The target is a DUF4773 domain-containing protein from Cerambycidae, possibly just one domain of it, and the binder is a 92-residue helical miniprotein. All structures here are models, and every verdict on binding comes from prediction rather than measurement.

Target sequence: MNTGKAGQRTSSRYITFNGCRCNGLQCDCCVGIDLANSPHHEVCLIIQIIPNEVTLKGTIRLDGNDIYTGQLDPSVAPVCLPPLPSVCLAINHVDLQKRQACTKLTFVVFTLVKFPCIGQQNGQLVVEANTYV

Starting binder: NIKELYKLYDKIPKAYEKYKAKKDDEEEYNEEMIELLIKFEEALKDKELIKEAQKKFKEIQKEDDDDKYDFNKVLKILKELIEKAEKKKKKQ

This is the structural model for those sequences.
């Protein structure tokens, strides 16, 4: 079995990935952000299945405050953090048929970390191992 | 500050060439690039200019073409930031 590095894109000295937790129709993925000249911030991406719809709902929570809520689709522009305007959450890949969403955190246009993809299994959201795009 | 901004600006294309040479490694290896951009932002010390530029960066991020074309656009935006900072200094 390969000890490949496909699953290790979660941290730098500026980012602490605090994991993804899924429970039923919802997953929360959170990161700590420690850029120079700024206090610590925590940003969470919350992905939910909307019952009776094909779509996924995405919510961005910054330091406990929801700063964005919307349906996830391939055309969604990056959402940048007001206190850290160079840091944005962006869609890396979304597949509405599979209810799969893969997101990333960027600085300017460059990726700081790719989150694990979130997908559907048996009507529930799960973290998908090794499905980075 | 302006001198430091130009120094950082001159280093960024070299860091990008190193990134391009490693892209088949499938890792996020822009760490040197990210360090240079963080230092650039620190030397600029102007959140309003950064917010203005971020609107343009968001348009680049919407392009889904392996990020190859957006690098020249990124350099243009960074140069405009330096030029705007120079104008602010001259108005003192």
């Amino acid at each position: 079995m390969n000890t490949g590095k496909a699953g290790q894109r979660t941290s730098s000295r500026y980012i602490t990935f605090n994991g993804c937790r899924c429970n039923g129709l919802q997953c929360d993925c959170c990161v700590g952000i420690d850029l120079a000249n700024s206090p610590h911030h925590e940003v969470c991406l919350i992905i939910q299945i909307i019952p009776n719809e094909v779509t996924l709902k995405g919510t961005i929570r910054l330091d406990g405050n929801d700063i964005y809520t919307g349906q996830l689709d391939p055309s969604v522009a990056p959402v940048c953090l007001p206190p850290l305007p160079s840091v944005c959450l962006a869609i890396n890949h979304v597949d509405l048929q599979k209810r799969q969403a893969c997101t990333k955190l960027t600085f300017v246009v460059f990726t700081l970390v790719k989150f694990p993809c979130i997908g559907q299994q048996n009507g529930q959201l799960v973290v998908e191992a090794n499905t980075y795009v | 500050n302006i001198k430091e901004l130009y120094k950082l600006y001159d280093k960024i294309p070299k860091a990008y060439e190193k990134y391009k040479a490693k892209k088949d490694d499938e890792e996020e290896y822009n760490e040197e690039m990210i360090e240079l951009l963080i230092k650039f932002e620190e030397a600029l010390k102007d959140k309003e200019l950064i917010k203005e530029a971020q609107k343009k960066f968001k348009e680049i991020q919407k392009e889904d073409d392996d990020d190859k074309y957006d690098f020249n656009k990124v350099l243009k935006i960074l140069k405009e930031l330096i030029e705007k900072a120079e104008k602010k200094k001259k108005k003192q």

The binder rests mainly on helices 2 and 3. On helix 2, Met33, Ile34, Leu37 and Ile38 cover a hydrophobic target patch that includes Phe107, Val108, Phe110 and Leu112. Alongside, Glu35 pairs with target Arg13 and Glu41 hydrogen-bonds to target Ser86. Helix 3 runs past target Pro85, Cys80 and Pro78, and its Phe57, Ile60 and Gln61 surround target Val109. From helix 4, Phe71 and Val74 reach target Phe110 and Val109, respectively. This design is the first baseline, and each round mutates the baseline then in place.

## Round 1: Glu28Asp + Gln54Arg

This pair ranks lower and is dropped. In the baseline, loop residue Glu28 lies against target Arg9, and Gln54 against target Cys80 and Cys88. Aspartate shortens the first side chain, while arginine brings length and charge to an uncharged surface. The variant cannot be placed reliably on the target, so its contacts offer no explanation.

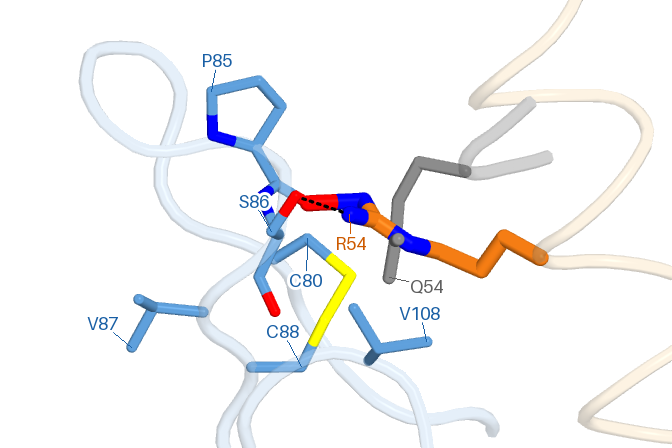
Gln54Arg near target Cys80, Pro85 and Cys88, with the old side chain gray, the new one orange and target residues blue. Each close-up shows one of several predicted models, with close polar atoms joined by dashes; the description keeps to bonds found in a majority of the models.

## Round 2: Ile38Val + Gln61Leu

Computed binding goes up sharply, and this variant becomes the baseline. Gln61 on helix 3 gives up hydrogen bonds to target Thr106 and the Val108 backbone, and leucine instead nestles among target Pro78, Thr106 and Val109. That largely nonpolar setting plausibly suits it better.

On helix 2, the smaller Val38 keeps target Phe107 but releases target Tyr14 and Leu35, while binder Ile34 picks up Tyr14 and Phe107. Binder Asp64 also forms a salt bridge with target Lys104. The gain cannot be assigned to either mutation alone.

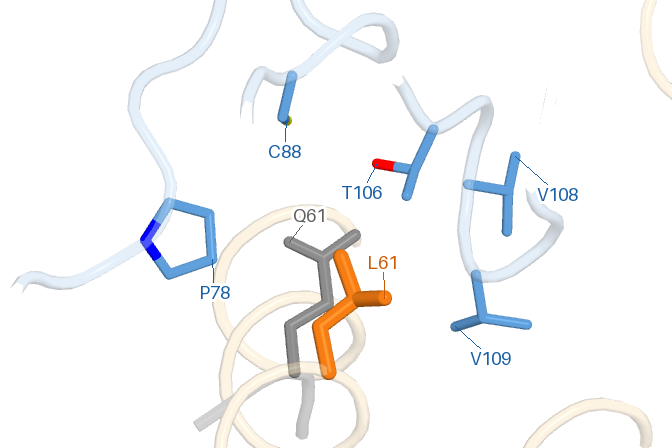
Gln61Leu with target Pro78, Thr106, Val108 and Val109.

## Round 3: Ile60Leu + Leu61Gln

The variant scores far below the baseline and is discarded. Both original side chains touch target Val109. One changes its branching and the other returns to a polar amide, leaving no trustworthy model of the complex. Poorer nonpolar cover for Val109 is a possible cause, although the starting design docks with Gln61, so glutamine is unlikely to be the whole story.

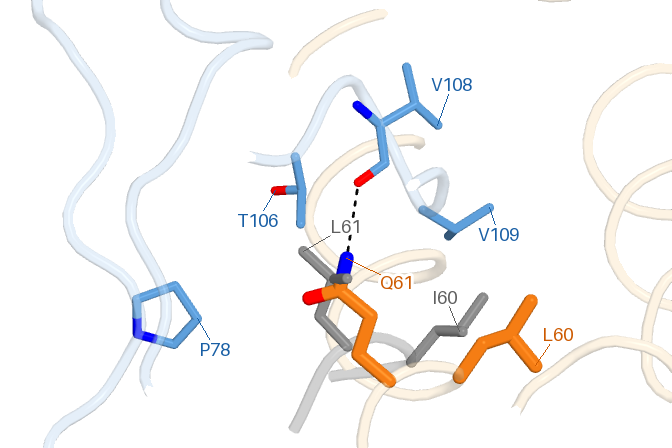
Ile60Leu + Leu61Gln beside target Pro78, Thr106, Val108 and Val109.

## Round 4: Leu37Met + Phe57Leu

The result is a large predicted loss, and the baseline stands. Leu37, in the middle of helix 2, spans target Phe107, Val108 and Phe110, whereas methionine retains only Phe107. On helix 3, Phe57 covers target Val108 and Val109, but the smaller leucine reaches only Val108. Both replacements are hydrophobic, which suggests that shape and size matter here as well as polarity.

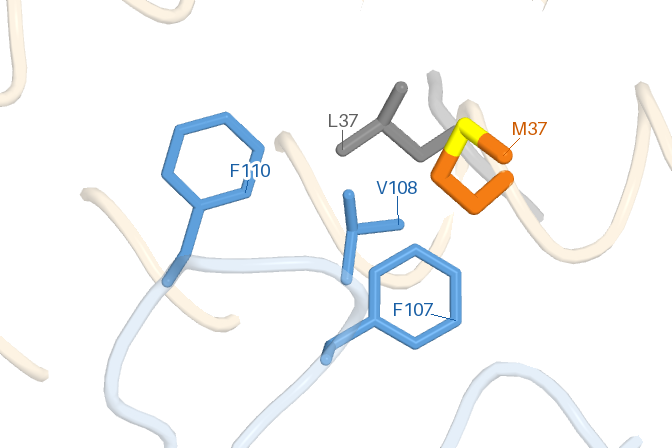
Leu37Met with target Phe107, Val108 and Phe110.

## Round 5: Met33Ala + Glu35Asp

The calculation favors this pair, and both mutations carry forward. Ala33 still touches target Phe110, so that contact does not require methionine's length. Asp35 preserves the salt bridge to target Arg13 and adds a hydrogen bond to target Tyr14. In the preceding binder loop, Tyr29 gains contact with target Thr10, Ser11 and Leu112. Shorter side chains may let this end of helix 2 settle more snugly.

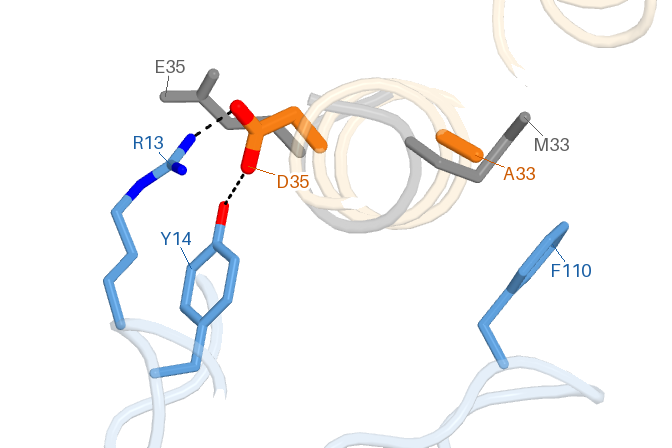
Met33Ala + Glu35Asp with target Arg13, Tyr14 and Phe110.

## Round 6: Glu42Ile + Leu61Tyr

This variant ranks much lower and is set aside. Glu42 on helix 2 rests against target Ala36, while isoleucine only grazes that loop. Tyr61 leaves leucine's site among target Pro78, Thr106 and Val109 and lies against target Lys104 instead. The long, hydroxyl-tipped ring may fit the original site poorly. Binder Tyr29 also loses target Thr10 and Val113.

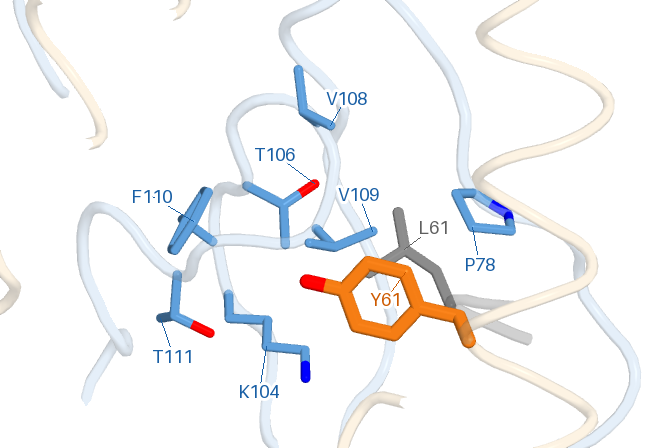
Leu61Tyr with target Pro78, Lys104, Thr106 and Val109.

## Round 7: Asn30Met + Leu37Phe

Computed binding falls steeply, so neither mutation is kept. Locally, little seems amiss: Met30 makes fuller contact with target Phe110 than the loop asparagine does, and Phe37 retains leucine's partners, target Phe107, Val108 and Phe110. However, binder Tyr29 loses target Thr10, Ser11 and Thr111. Added bulk around Phe110 may displace the neighboring binder loop.

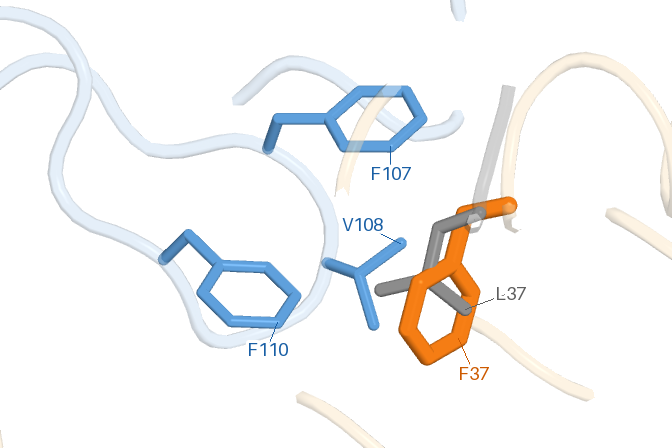
Leu37Phe against target Phe107, Val108 and Phe110.

## Round 8: Leu61Phe + Lys62Arg

The pair scores below the baseline and goes no further. Phe61 keeps target Thr106 and Val109 but trades Pro78 for Val108. Next along helix 3, Lys62 brushes target Ser75 and Pro78, whereas arginine finds no lasting partner. Weaker contact with the Pro78 loop could contribute, though these modest changes do not clearly explain the result.

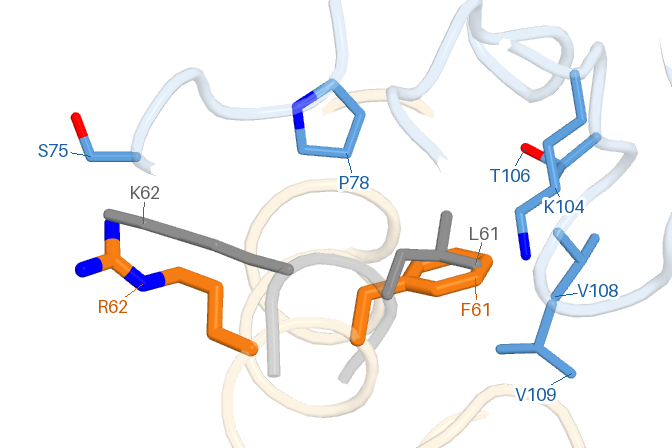
Leu61Phe + Lys62Arg near target Ser75, Pro78, Thr106 and Val109.

## Round 9: Glu28Ile + Glu31Lys

These mutations are strongly disfavored by the calculation and are dropped. Glu28 is only marginally involved, and isoleucine has no persistent contact. Glu31, at the start of helix 2, forms a salt bridge with target Arg13 and hydrogen bonds to target Ser12 and the Arg13 backbone. Lysine loses all of these and merely skims target Ser11. Reversing the charge beside an arginine-bearing loop is the likelier cause, and binder Tyr29 sheds contacts too.

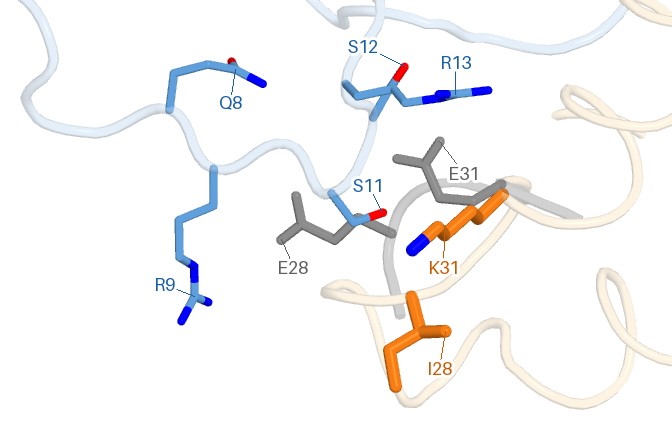
Glu28Ile + Glu31Lys beside target Arg9, Ser11, Ser12 and Arg13.

## Round 10: Leu61Pro + Asp67Ser

Computed binding goes down, leaving the baseline unchanged. Pro61 holds none of leucine's contacts with target Pro78, Thr106 and Val109, and its missing backbone NH may disturb helix 3. In the following binder loop, Ser67 loses the salt bridge that aspartate makes with target Lys104. Either loss could account for the drop.

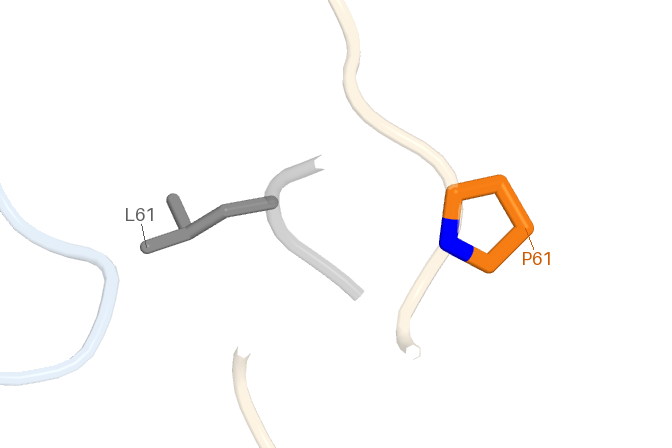
Leu61Pro, with the old binder laid onto the new pose and no target residue close enough to draw.

## Round 11: Asn30Gln + Glu41Asp

The variant ranks far lower and is not retained. The longer Gln30 reaches target Phe110 more fully. On helix 2, however, Glu41 hydrogen-bonds to target Ser86 and leans on target Phe107, while aspartate hardly reaches either. The charge is the same, so length appears to matter.

Binder Tyr29 also loses target Thr10, Ser11 and Thr111, as in round 7. Both rounds lengthen residue 30, making that a second suspect.

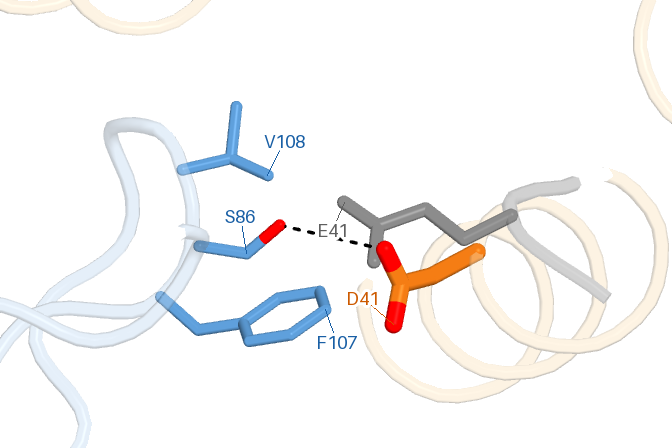
Glu41Asp with target Ser86, Phe107 and Val108.

## Round 12: Tyr29Asn + Glu42Ser

This pair gives a predicted loss and is discarded. Tyr29 hydrogen-bonds to the backbone of target Thr10 and lies between two target segments, Thr10 to Ser12 and Thr111 to Val113. Asparagine maintains none of this, probably because it is too short to bridge them. Ser42 also has only glancing contact with target Ala36, where glutamate sits more firmly.

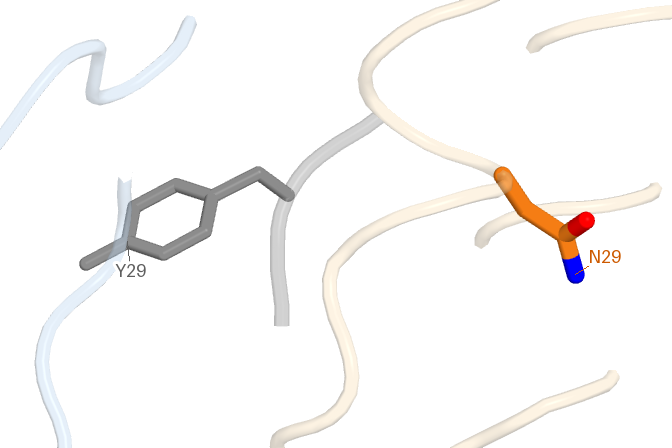
Tyr29Asn, with the old binder laid onto the new pose and no target residue near enough to show.

## Round 13: Tyr29Trp + Asp35Trp

The double tryptophan scores well below the baseline, by a large margin, and is dropped. Trp29 contacts target Phe110 instead of tyrosine's site, so an aromatic ring alone seems insufficient to hold that site. Trp35 still lies against target Tyr14, but loses both the hydrogen bond to it and the salt bridge to target Arg13. The extra nonpolar surface apparently cannot replace these polar interactions.

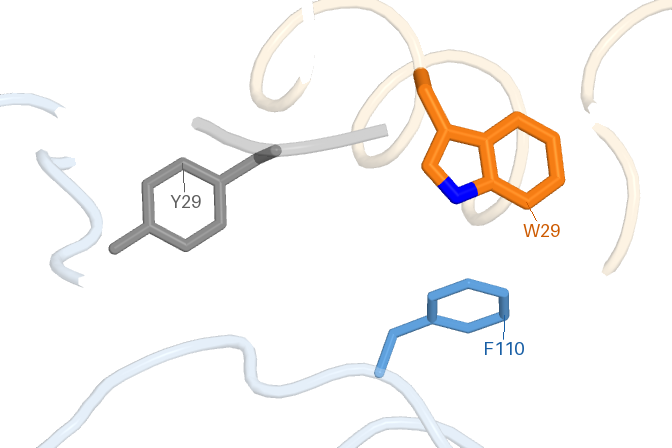
Tyr29Trp near target Phe110, with the old binder laid onto the new pose.

## Round 14: Gln54Ala + Tyr69Leu

This variant ranks higher and becomes the baseline. Gln54 on helix 3 touches target Cys80 and Cys88, whereas alanine sits against target Pro85, a reasonable partner for a methyl group. Leu69, in the loop before helix 4, keeps tyrosine's contact with target Val109.

Elsewhere, binder Asn30 gains target Phe110 and Asp66 pairs with target Lys104, although Phe57 loses target Val109. Smaller nonpolar side chains may ease the fit, but their separate contributions are unknown.

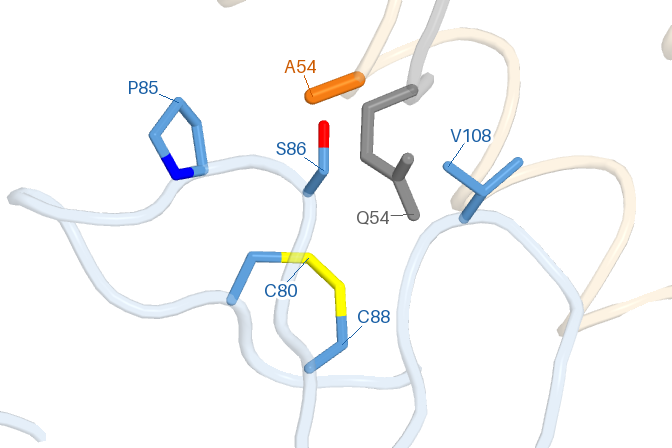
Gln54Ala with target Cys80, Pro85 and Cys88.

## Round 15: Tyr29Asp + Leu37Arg

Computed binding drops sharply, and the baseline is kept. Tyr29, which now also hydrogen-bonds to the backbone of target Lys114, becomes a short acid. Leu37 becomes a cation facing target Phe107, Val108 and Phe110, where burying a charge should be costly. No dependable pose emerges, so these concerns rest on the baseline's contacts alone.

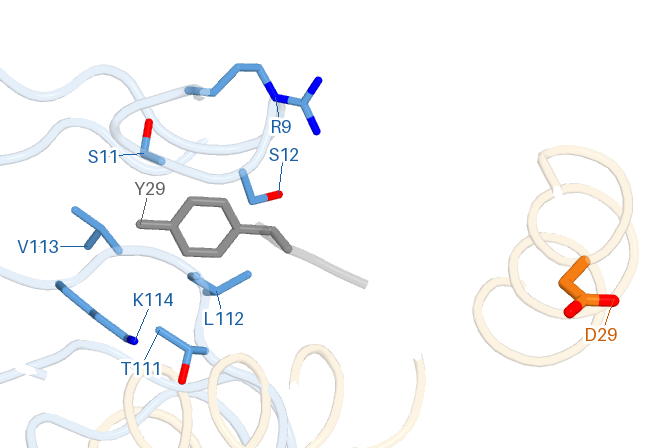
Tyr29Asp near target Ser11, Leu112 and Lys114, with the variant laid onto the earlier design's pose.

## Round 16: Asp65Pro + Phe71Leu

The variant ranks about level with the baseline, which stays in place. Loop position 65 has no stable target contact as either residue. On helix 4, Leu71 keeps only a faint contact with target Phe110, and binder Asn30 loses that ring as well. Binder Leu69 gains it, perhaps compensating.

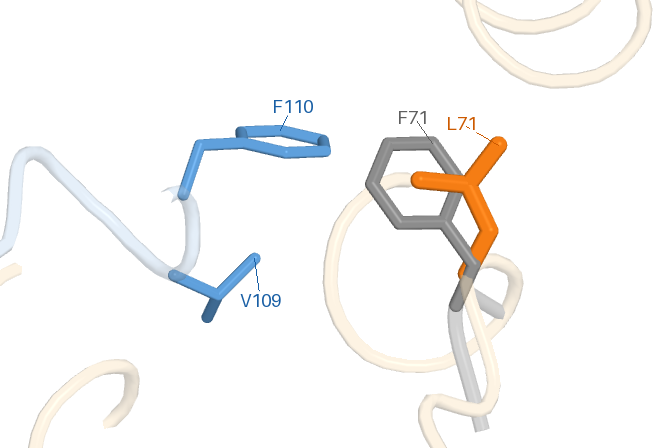
Phe71Leu with target Val109 and Phe110.

## Round 17: Asp25Ser + Asp64Gln

Computed binding is essentially unchanged, and the mutations are not adopted. Both lie in binder loops, and neither position consistently touches the target before or after. Removing these negative charges therefore seems to cost the interface little.

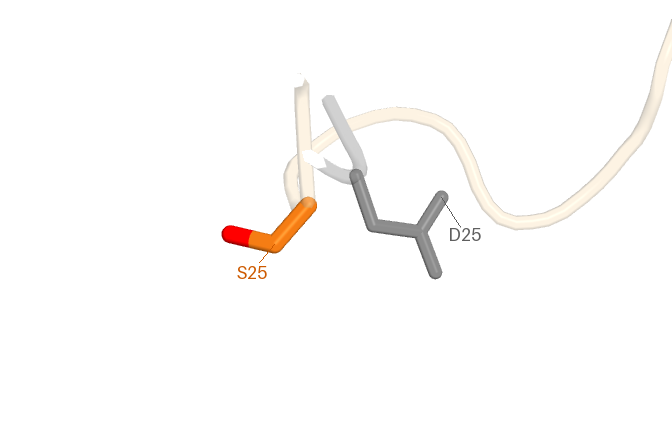
Asp25Ser, with no target residue close enough to be drawn.

## The resulting design

The best design comes from round 14 and carries Met33Ala + Glu35Asp + Ile38Val + Gln54Ala + Gln61Leu + Tyr69Leu. It ranks far above the start, and its interface is predicted with confidence.

Final binder: NIKELYKLYDKIPKAYEKYKAKKDDEEEYNEEAIDLLVKFEEALKDKELIKEAAKKFKEILKEDDDDKLDFNKVLKILKELIEKAEKKKKKQ

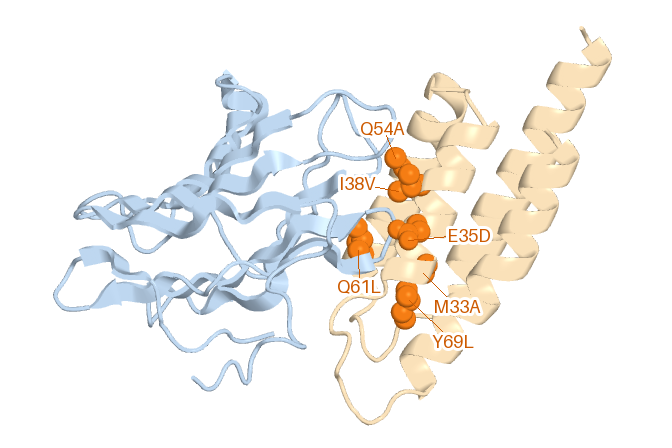
The whole final complex, with the target pale blue, the binder pale orange and side chains that differ from the start as orange spheres.

## What this target wants

Because mutations come in pairs, preferences at single positions remain inferences. The predictions favor a closely fitted hydrophobic center over target Phe107 to Phe110. Binder Leu37 spans it, supported by Ile34, Phe57 and Ile60, with Leu61 against target Thr106 and Val109. Small side chains at binder positions 33, 38 and 54, and leucine at 69, accompany predicted gains.

Around that center, the predictions favor acids with suitable reach: binder Glu31 and Asp35 for target Arg13, and the longer Glu41 for target Ser86. They also favor binder Tyr29, whose ring and hydroxyl suit the gap between the target's Thr10 loop and Thr111 to Lys114.

The calculations argue against replacing binder Tyr29 or Leu37, lengthening residue 30, putting a positive charge at 31, shortening the acid at 41, and placing glutamine, proline or an aromatic ring at 61. Binder positions 25, 64, 65 and 71 appear more forgiving, at least for the substitutions tried.